# A minibinder along the strand edge of an S24 family peptidase

The starting design is an 89-residue minibinder that lays its first strand against an S24 family peptidase from Christensenella. A structure prediction model supplies every structure and binding outcome described here; none is measured.

Target sequence: MKNDKVIRFMATVAGNCMEAVGIRNGDMVLVGKNIPPRNGDIVVCEIAGREAVKMYLGRTADGFAVCTRYKDSGHNKSYIAQTIAGVVTEVYTRRAYMDIDVAERFEREEKRKEEEARYGGSNIGGPGLAALLMRNFDEYKGFRKGV

Starting design: GTRIKIALFEKKGSGPPAMVISAESKEALKIAVLMLRKFGKDLMNDEQKEIVDKMERAANSDGPPQVIISLDDNQAIRDFFDLMKKVLQ

This is the structural model for those sequences.
Amino acid sequence: MKNDKVIRFMATVAGNCMEAVGIRNGDMVLVGKNIPPRNGDIVVCEIAGREAVKMYLGRTADGFAVCTRYKDSGHNKSYIAQTIAGVVTEVYTRRAYMDIDVAERFEREEKRKEEEARYGGSNIGGPGLAALLMRNFDEYKGFRKGV
Amino acid sequence: GTRIKIALFEKKGSGPPAMVISAESKEALKIAVLMLRKFGKDLMNDEQKEIVDKMERAANSDGPPQVIISLDDNQAIRDFFDLMKKVLQ
């Protein structure tokens, strides 16, 4: 078998212009770059210098005809894309999402552990003790001697 | 920054789900690794520990501070997402 593997990339979907085919804002698509598009395929394409996800309608003299697939078909529009980046082969639906400040969360967890240790009778030296040692060490600049 | 974004994706139809972890900085990703190892130490299985190792490698590489994870089992990826939620959120 020769090297006929499909070159692929992932893209995040913005907006709901393809909702009728089950692709929504925040979803991801897997795109095959060397798959020739057929009418009805979902493609990543370039329209007026910007990437977009659209349905492929065919080649024209002016470029590649593509369209939206809104849930309300009355809102659908057609465009001429200058390039086709690839054909969507898989859709990944976003099911869950978190956006977290991990430094803030770390500090909150350290405070909770210190309170638990105090009420639980633990004698384990907490991050406060470690921080105190590091602070005093830093002020003495690593065992300075007469230079 | 110190923010991290975590998204769980399920493939429409058949195929493995994916998780995308995207940090504002390598420092944010390193903090997430520290928290997972420190506070999630006894909660992680070997597969989940390997994912944390992958996060650390991304944080220490020249590439972007993000990780794309694919697990074979929908429940396994949901379990890891829930673990991350418990530890990081």

Binder residues 2 to 12 run antiparallel to target residues 91 to 102, joined by backbone hydrogen bonds. The binder's Arg3, Glu10 and Lys11 add salt bridges to target Asp99, Arg95 and Glu90, respectively. The binder's first helix leans on the target helix carrying Phe106, while its C-terminal end covers target Met98. Each round mutates the best design so far and is compared with it.

## The paired strand

Round 1, Arg3Tyr/Phe9Lys, is predicted to be severely damaging. In the starting design, binder Arg3 pairs with target Asp99, and binder Phe9 rests on target Asp27, Met28, Tyr92 and Arg94. The mutant cannot be placed with confidence, so its contacts are unknown. Losing a salt bridge and putting a charge on a partly nonpolar patch are both plausible causes.

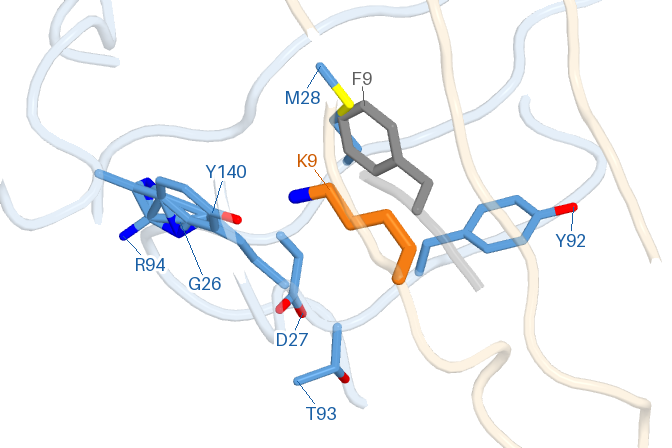
Phe9Lys near target Met28, Tyr92 and Arg94, with the old side chain in gray, the new one in orange and target residues in blue. Here and below, any dashes link polar atoms that lie close in one sampled model; the text goes by what most predictions agree on, which may be fewer bonds.

In round 2, Phe9Val is predicted to be tolerated, with no real change. Valine keeps the packing against target Met28, Tyr92 and Arg94, while binder Lys12 gains a salt bridge to target Asp27. The aromatic ring seems dispensable, but without a gain the starting design stays.

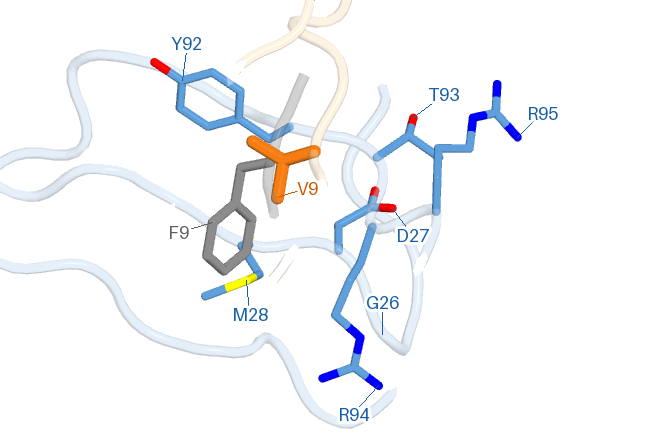
Phe9Val among target Met28, Tyr92 and Arg94.

Ala7Val/Lys86Asn, in round 3, is also predicted to be neutral. Valine keeps alanine's contact with target Arg94 and reaches target Tyr97. In the binder's third helix, Lys86 only grazes target Arg105, and asparagine finds no lasting partner. Neither mutation is kept.

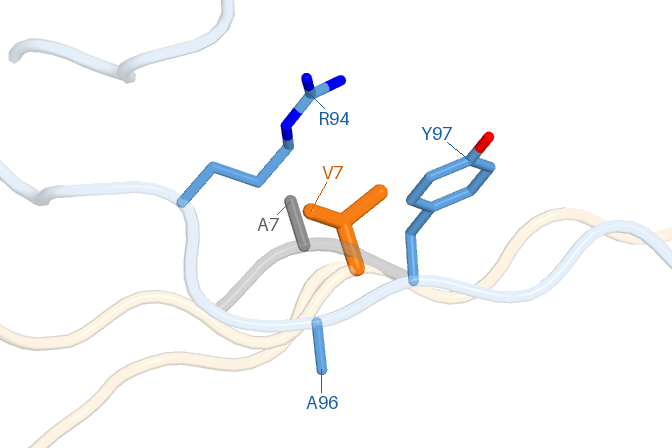
Ala7Val beside target Arg94, Ala96 and Tyr97.

## The first helix and its neighbours

Round 4 brings Phe39Tyr, which is predicted to be advantageous. The ring, on the binder's first helix, still lies against target Phe106, Glu109 and Lys113, and the new hydroxyl forms a hydrogen bond with target Glu110. Tyrosine probably suits a site where nonpolar surface meets charged groups. This becomes the best design so far.

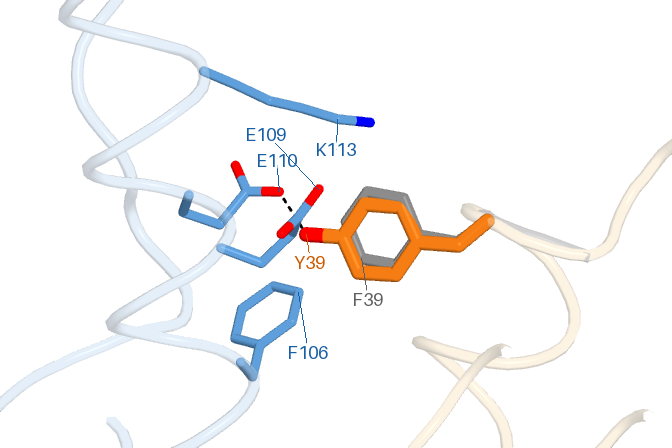
Phe39Tyr with target Phe106, Glu109, Glu110 and Lys113, the old binder overlaid on the new pose.

For Glu24Gln/Leu34Phe in round 5, the predicted effect is damaging. The binder's loop residue 24 loses contact with target Phe137, while phenylalanine at 34 meets only target Phe106, as leucine does. The pose shifts, and binder Lys12 and Gln89 each lose a hydrogen bond. The effects of the two mutations cannot be separated.

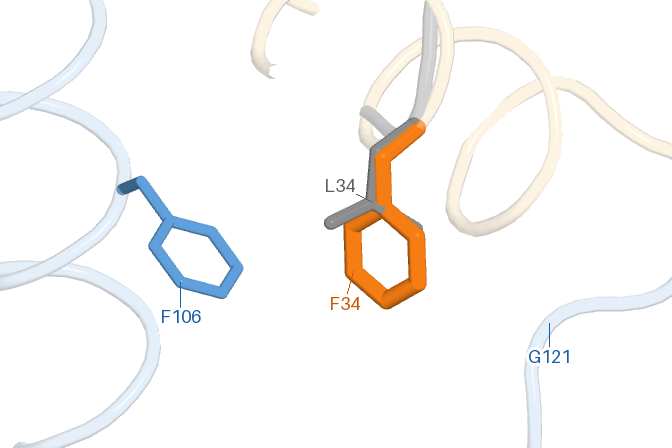
Leu34Phe near target Phe106 and Gly121, with the old binder superimposed on the new pose.

Round 6, Leu34Trp, is predicted to be tolerated without benefit. The indole extends beyond target Phe106 to Phe137 and Tyr140, but binder Lys38 loses its salt bridge to target Glu110, which may offset the added packing. Bulk alone is therefore an unlikely explanation for the previous round. Leucine stays.

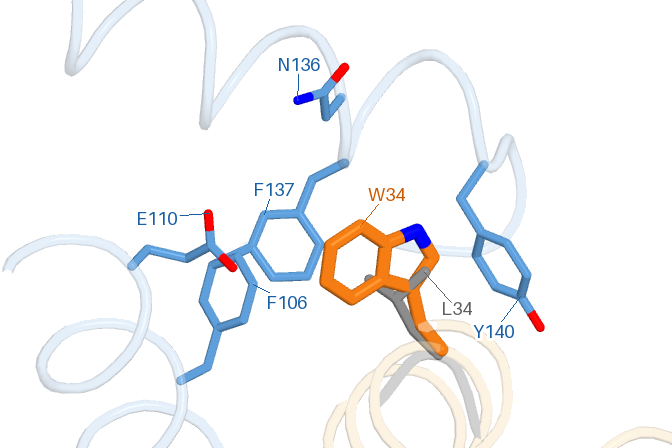
Leu34Trp among target Phe106, Phe137 and Tyr140, the old binder laid over the new pose.

In round 7, Glu24Ile is predicted to make little difference and is not kept. Like glutamine, isoleucine gives up the contact with target Phe137, so that contact appears inessential.

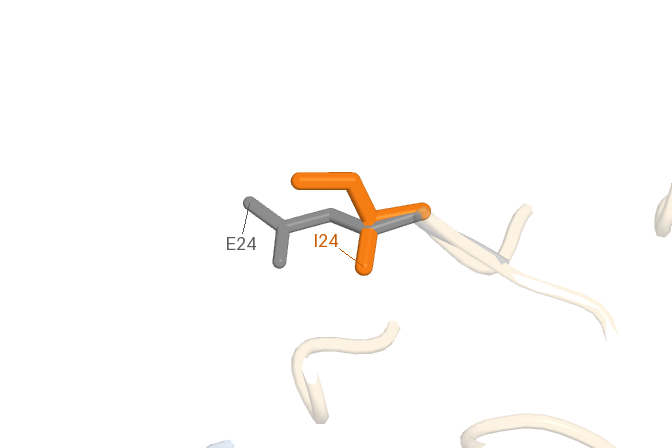
Glu24Ile, with the old binder overlaid on the new pose and no target residue near enough to draw.

## Side chains and backbone across the interface

Arg3Met/Phe9Arg, in round 8, is predicted to be severely damaging. Methionine still touches target Asp99, Ile100 and Asp101, but lacks Arg3's salt bridge and hydrogen bond. Arginine at binder position 9 keeps most of the packing and bonds to the backbone of target Gly26, yet brings positive charge beside target Arg94. As in round 1, the loss of Arg3 coincides with a cation at 9, so either or both could be responsible.

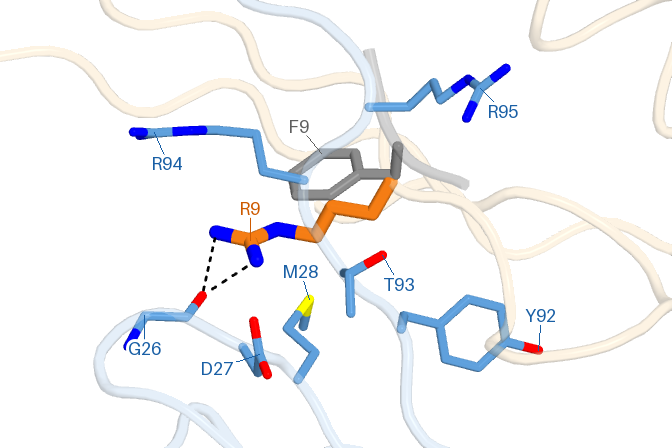
Phe9Arg near target Gly26, Met28, Tyr92 and Arg94.

Round 9 introduces Met35His/Tyr39Ala, a pair predicted to be damaging. Histidine keeps methionine's contact with target Phe106 but not with Arg105, and alanine loses all of Tyr39's contacts. The pose moves, and the salt bridge from binder Lys38 breaks. Together, the mutations probably leave the first helix too little surface to rest on.

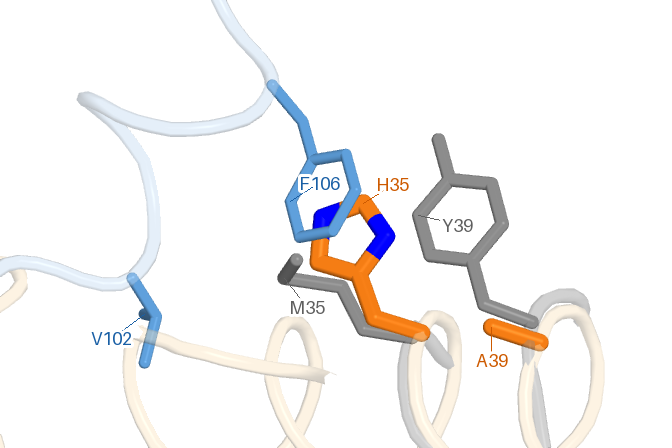
Met35His/Tyr39Ala with target Val102 and Phe106, the old binder superimposed on the new pose.

Glu10Pro is predicted to be damaging in round 10. Proline still touches target Arg95 but cannot form glutamate's salt bridge, and the backbone hydrogen bond to target Thr93 disappears, consistent with proline having no amide hydrogen. The pose shifts and binder Lys12 separates from target Val91, suggesting that this end of the strand frays.

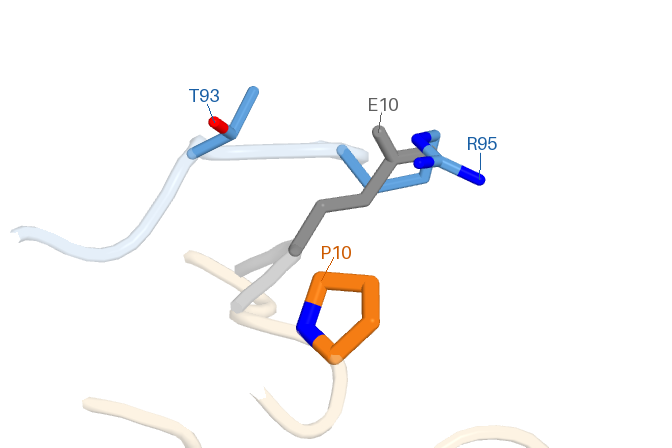
Glu10Pro opposite target Thr93 and Arg95.

Round 11 makes Ala7Val alone, and the predicted result is damaging. Valine again adds target Tyr97 to the contact with Arg94, but the pose shifts and binder Lys12 loses its hydrogen bond to the backbone of target Val21. The contacts do not explain why valine fares worse here than in round 3, where it accompanies Asn86 and Phe39.

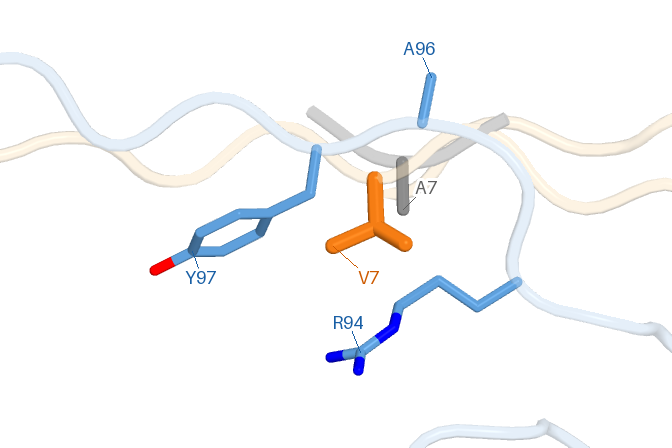
Ala7Val next to target Arg94 and Tyr97.

In round 12, Ala7Pro/Phe9Ala is predicted to be advantageous. Binder position 7 trades target Arg94 for Tyr97, and position 9 retains only target Tyr92. The pose shifts, with binder Arg3 gaining a salt bridge to target Asp101. Unlike position 10, position 7 makes no backbone hydrogen bond to the target, so proline may stiffen the strand at little cost, while alanine may let it settle differently. Neither can be credited alone, and both are carried into the new best design so far.

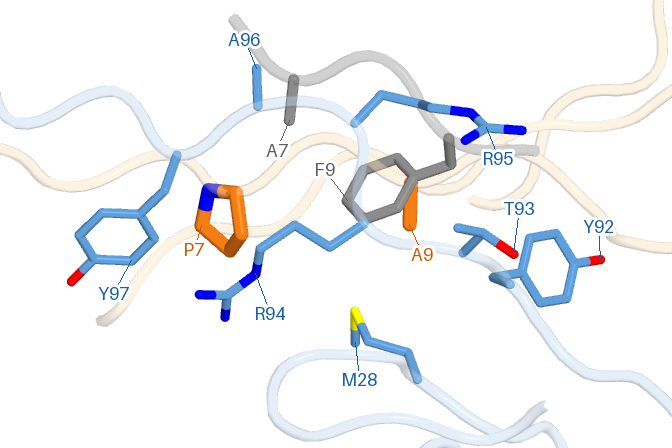
Ala7Pro/Phe9Ala along target Tyr92, Arg94 and Tyr97.

## The binder's sheet and flanking helices

Round 13, Ala18Val, is predicted to be damaging. Both side chains touch target Tyr92 from the binder's second strand, so the extra bulk finds no new partner and may crowd the site. Farther away, binder Ile4 and Leu8 lose packing on target Ile100 and Met98, respectively.

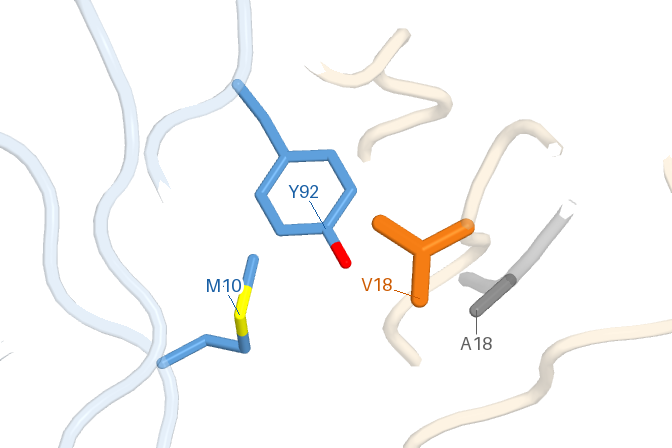
Ala18Val beside target Met10 and Tyr92.

Ile4Val, in round 14, is predicted to be tolerated, leaving the design about level. The shorter side chain loses its packing on target Ile100 and Val102, but the backbone hydrogen bond to Ile100 survives and may matter more. Isoleucine is retained.

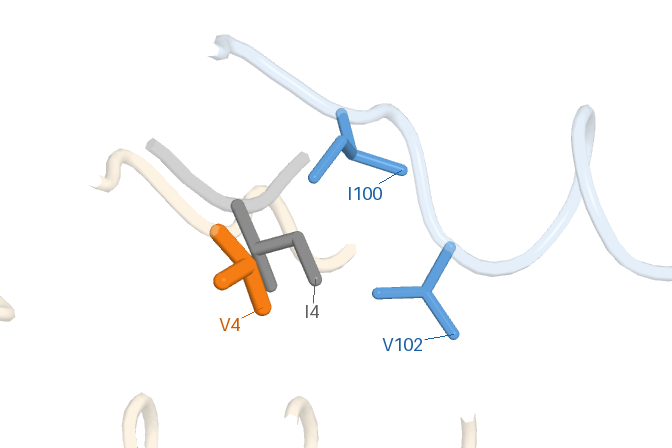
Ile4Val near target Ile100 and Val102.

In round 15, Ser22Glu is predicted to be severely damaging. Serine and glutamate alike only brush target Met28 from the binder's second strand, and the distant salt bridge from binder Arg3 to target Asp101 is lost. A carboxylate may be poorly solvated near methionine, but the contacts do not account for so large an effect.

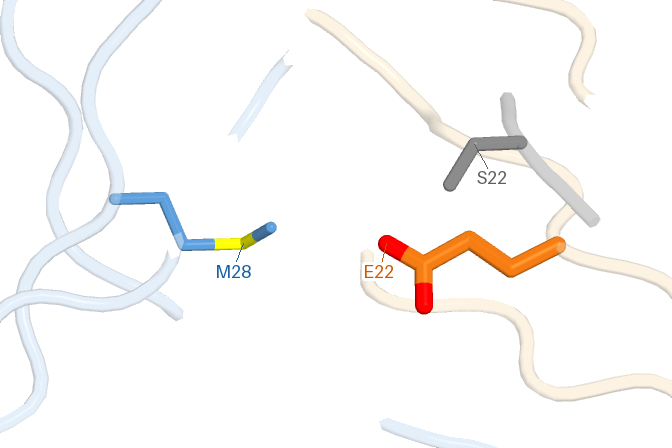
Ser22Glu close to target Met28.

Round 16 combines Ala18Val/Glu47Ser and is predicted to be damaging. Position 47, in the binder's second helix, has no persistent target contact with either side chain. Valine again meets target Tyr92, and the resemblance to round 13 points to it as the likely cause.

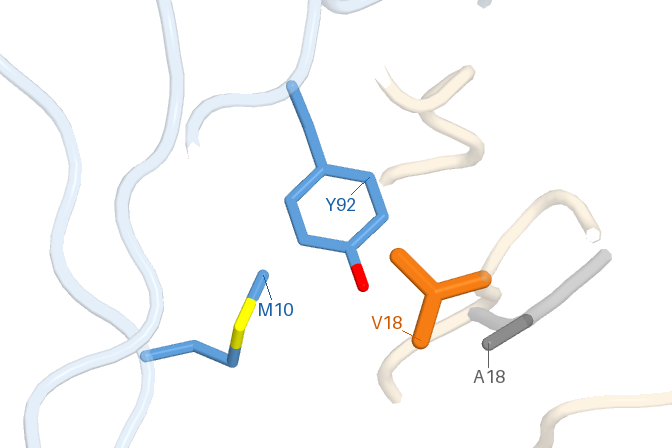
Ala18Val with target Met10 and Tyr92.

For round 17, Ile4Val/Arg78Ile, the prediction is severely damaging. Valine keeps the backbone bond to target Ile100 and packs on Val102, while position 78 in the binder's third helix has no stable target contact before or after. Since Ile4Val alone is tolerated, suspicion falls on Arg78Ile or the combination, perhaps through an effect on the binder's own fold.

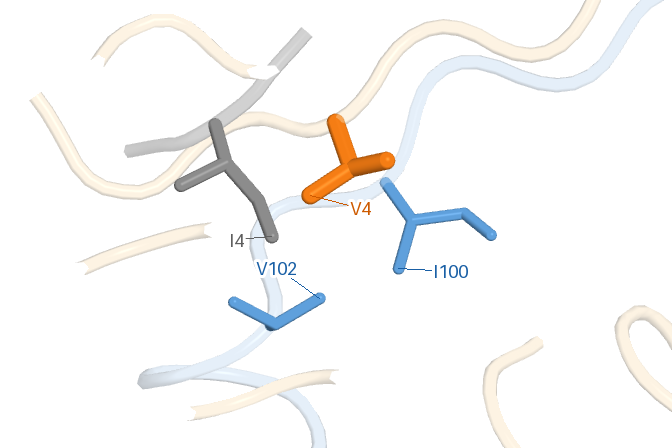
Ile4Val alongside target Ile100 and Val102.

Pro16Leu, in round 18, is predicted to be damaging. Proline in this binder loop has no lasting target contact, and leucine merely skims target Tyr92. Removing proline may loosen the loop between the first two strands.

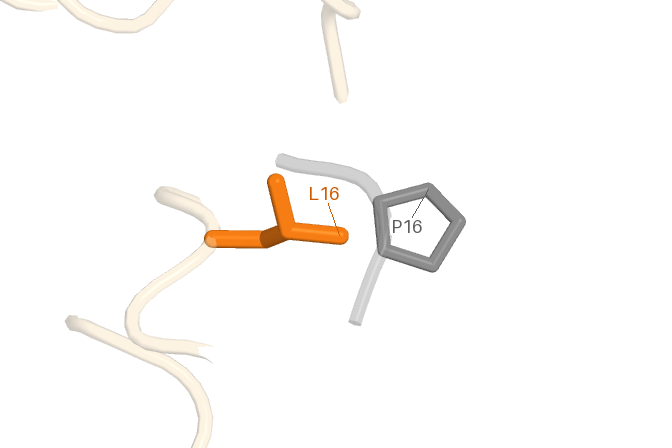
Pro16Leu, with the old binder laid over the new pose and no target residue within drawing range.

Round 19, Lys11Asn/Met35Ile, is predicted to be damaging. Asparagine stays against target Tyr92 and replaces lysine's packing on target Glu90 with a hydrogen bond. Isoleucine adds target Phe106 to methionine's contacts with Val102 and Arg105. These apparent gains leave the outcome unexplained. Binder Ile4 and Leu8 lose the same packing as in rounds 13, 16 and 18, so that loss is not specific to these mutations.

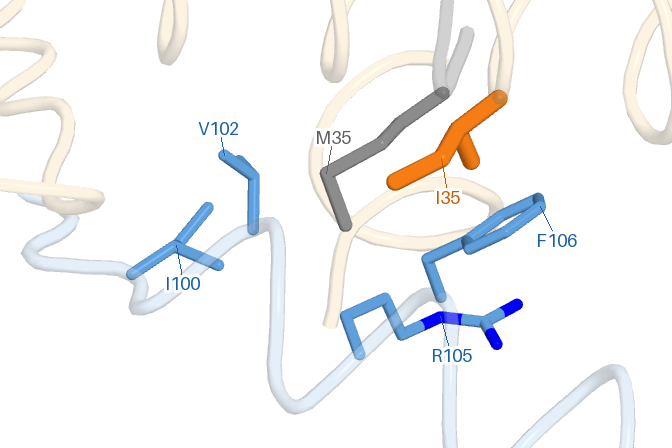
Met35Ile among target Val102, Arg105 and Phe106.

## The complete interface

The best design overall comes from round 12 and carries Ala7Pro/Phe9Ala/Phe39Tyr. It is predicted to bind far better than the starting design, with a confidently modelled interface.

Final design: GTRIKIPLAEKKGSGPPAMVISAESKEALKIAVLMLRKYGKDLMNDEQKEIVDKMERAANSDGPPQVIISLDDNQAIRDFFDLMKKVLQ

The strand pairing persists, but the first helix sits differently. Binder Tyr39 now packs on target Arg105, Glu109 and Leu129, without the Glu110 hydrogen bond of round 4, and binder Ile31 and Leu34 meet target Tyr140 and Asn136, respectively.

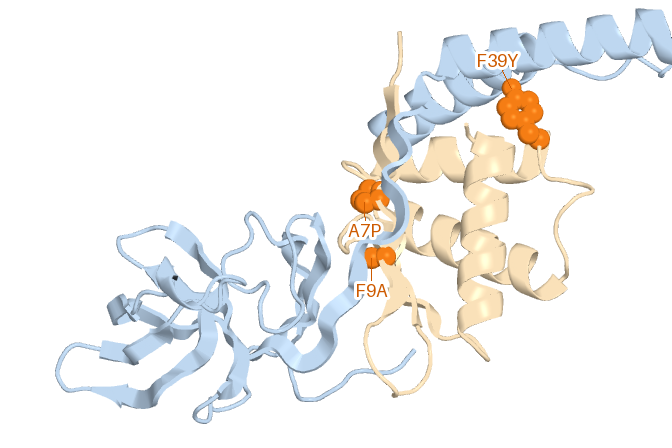
The final complex, with the target in pale blue, the binder in pale orange and side chains that differ from the start as orange spheres.

For this target, the predictions favor a strand whose positions 2, 4, 6, 8, 10 and 12 make backbone hydrogen bonds along target residues 91 to 102. Nonpolar side chains at binder positions 4, 6 and 8 cover target Ala96, Met98, Ile100 and Val102, while binder Arg3 and Glu10 match target Asp99, Asp101 and Arg95 in charge. The favored choices are proline at 7 together with alanine at 9, a small side chain at 18 facing target Tyr92, and tyrosine at 39, alongside methionine at 35, against the target helix.

The predictions disfavor proline at binder position 10, valine at 18, glutamate at 22 and leucine at 16, as well as replacing Arg3 while putting a positive charge at 9. They also suggest caution with residues outside the interface, such as binder Arg78, and show that added contacts need not improve modelled binding.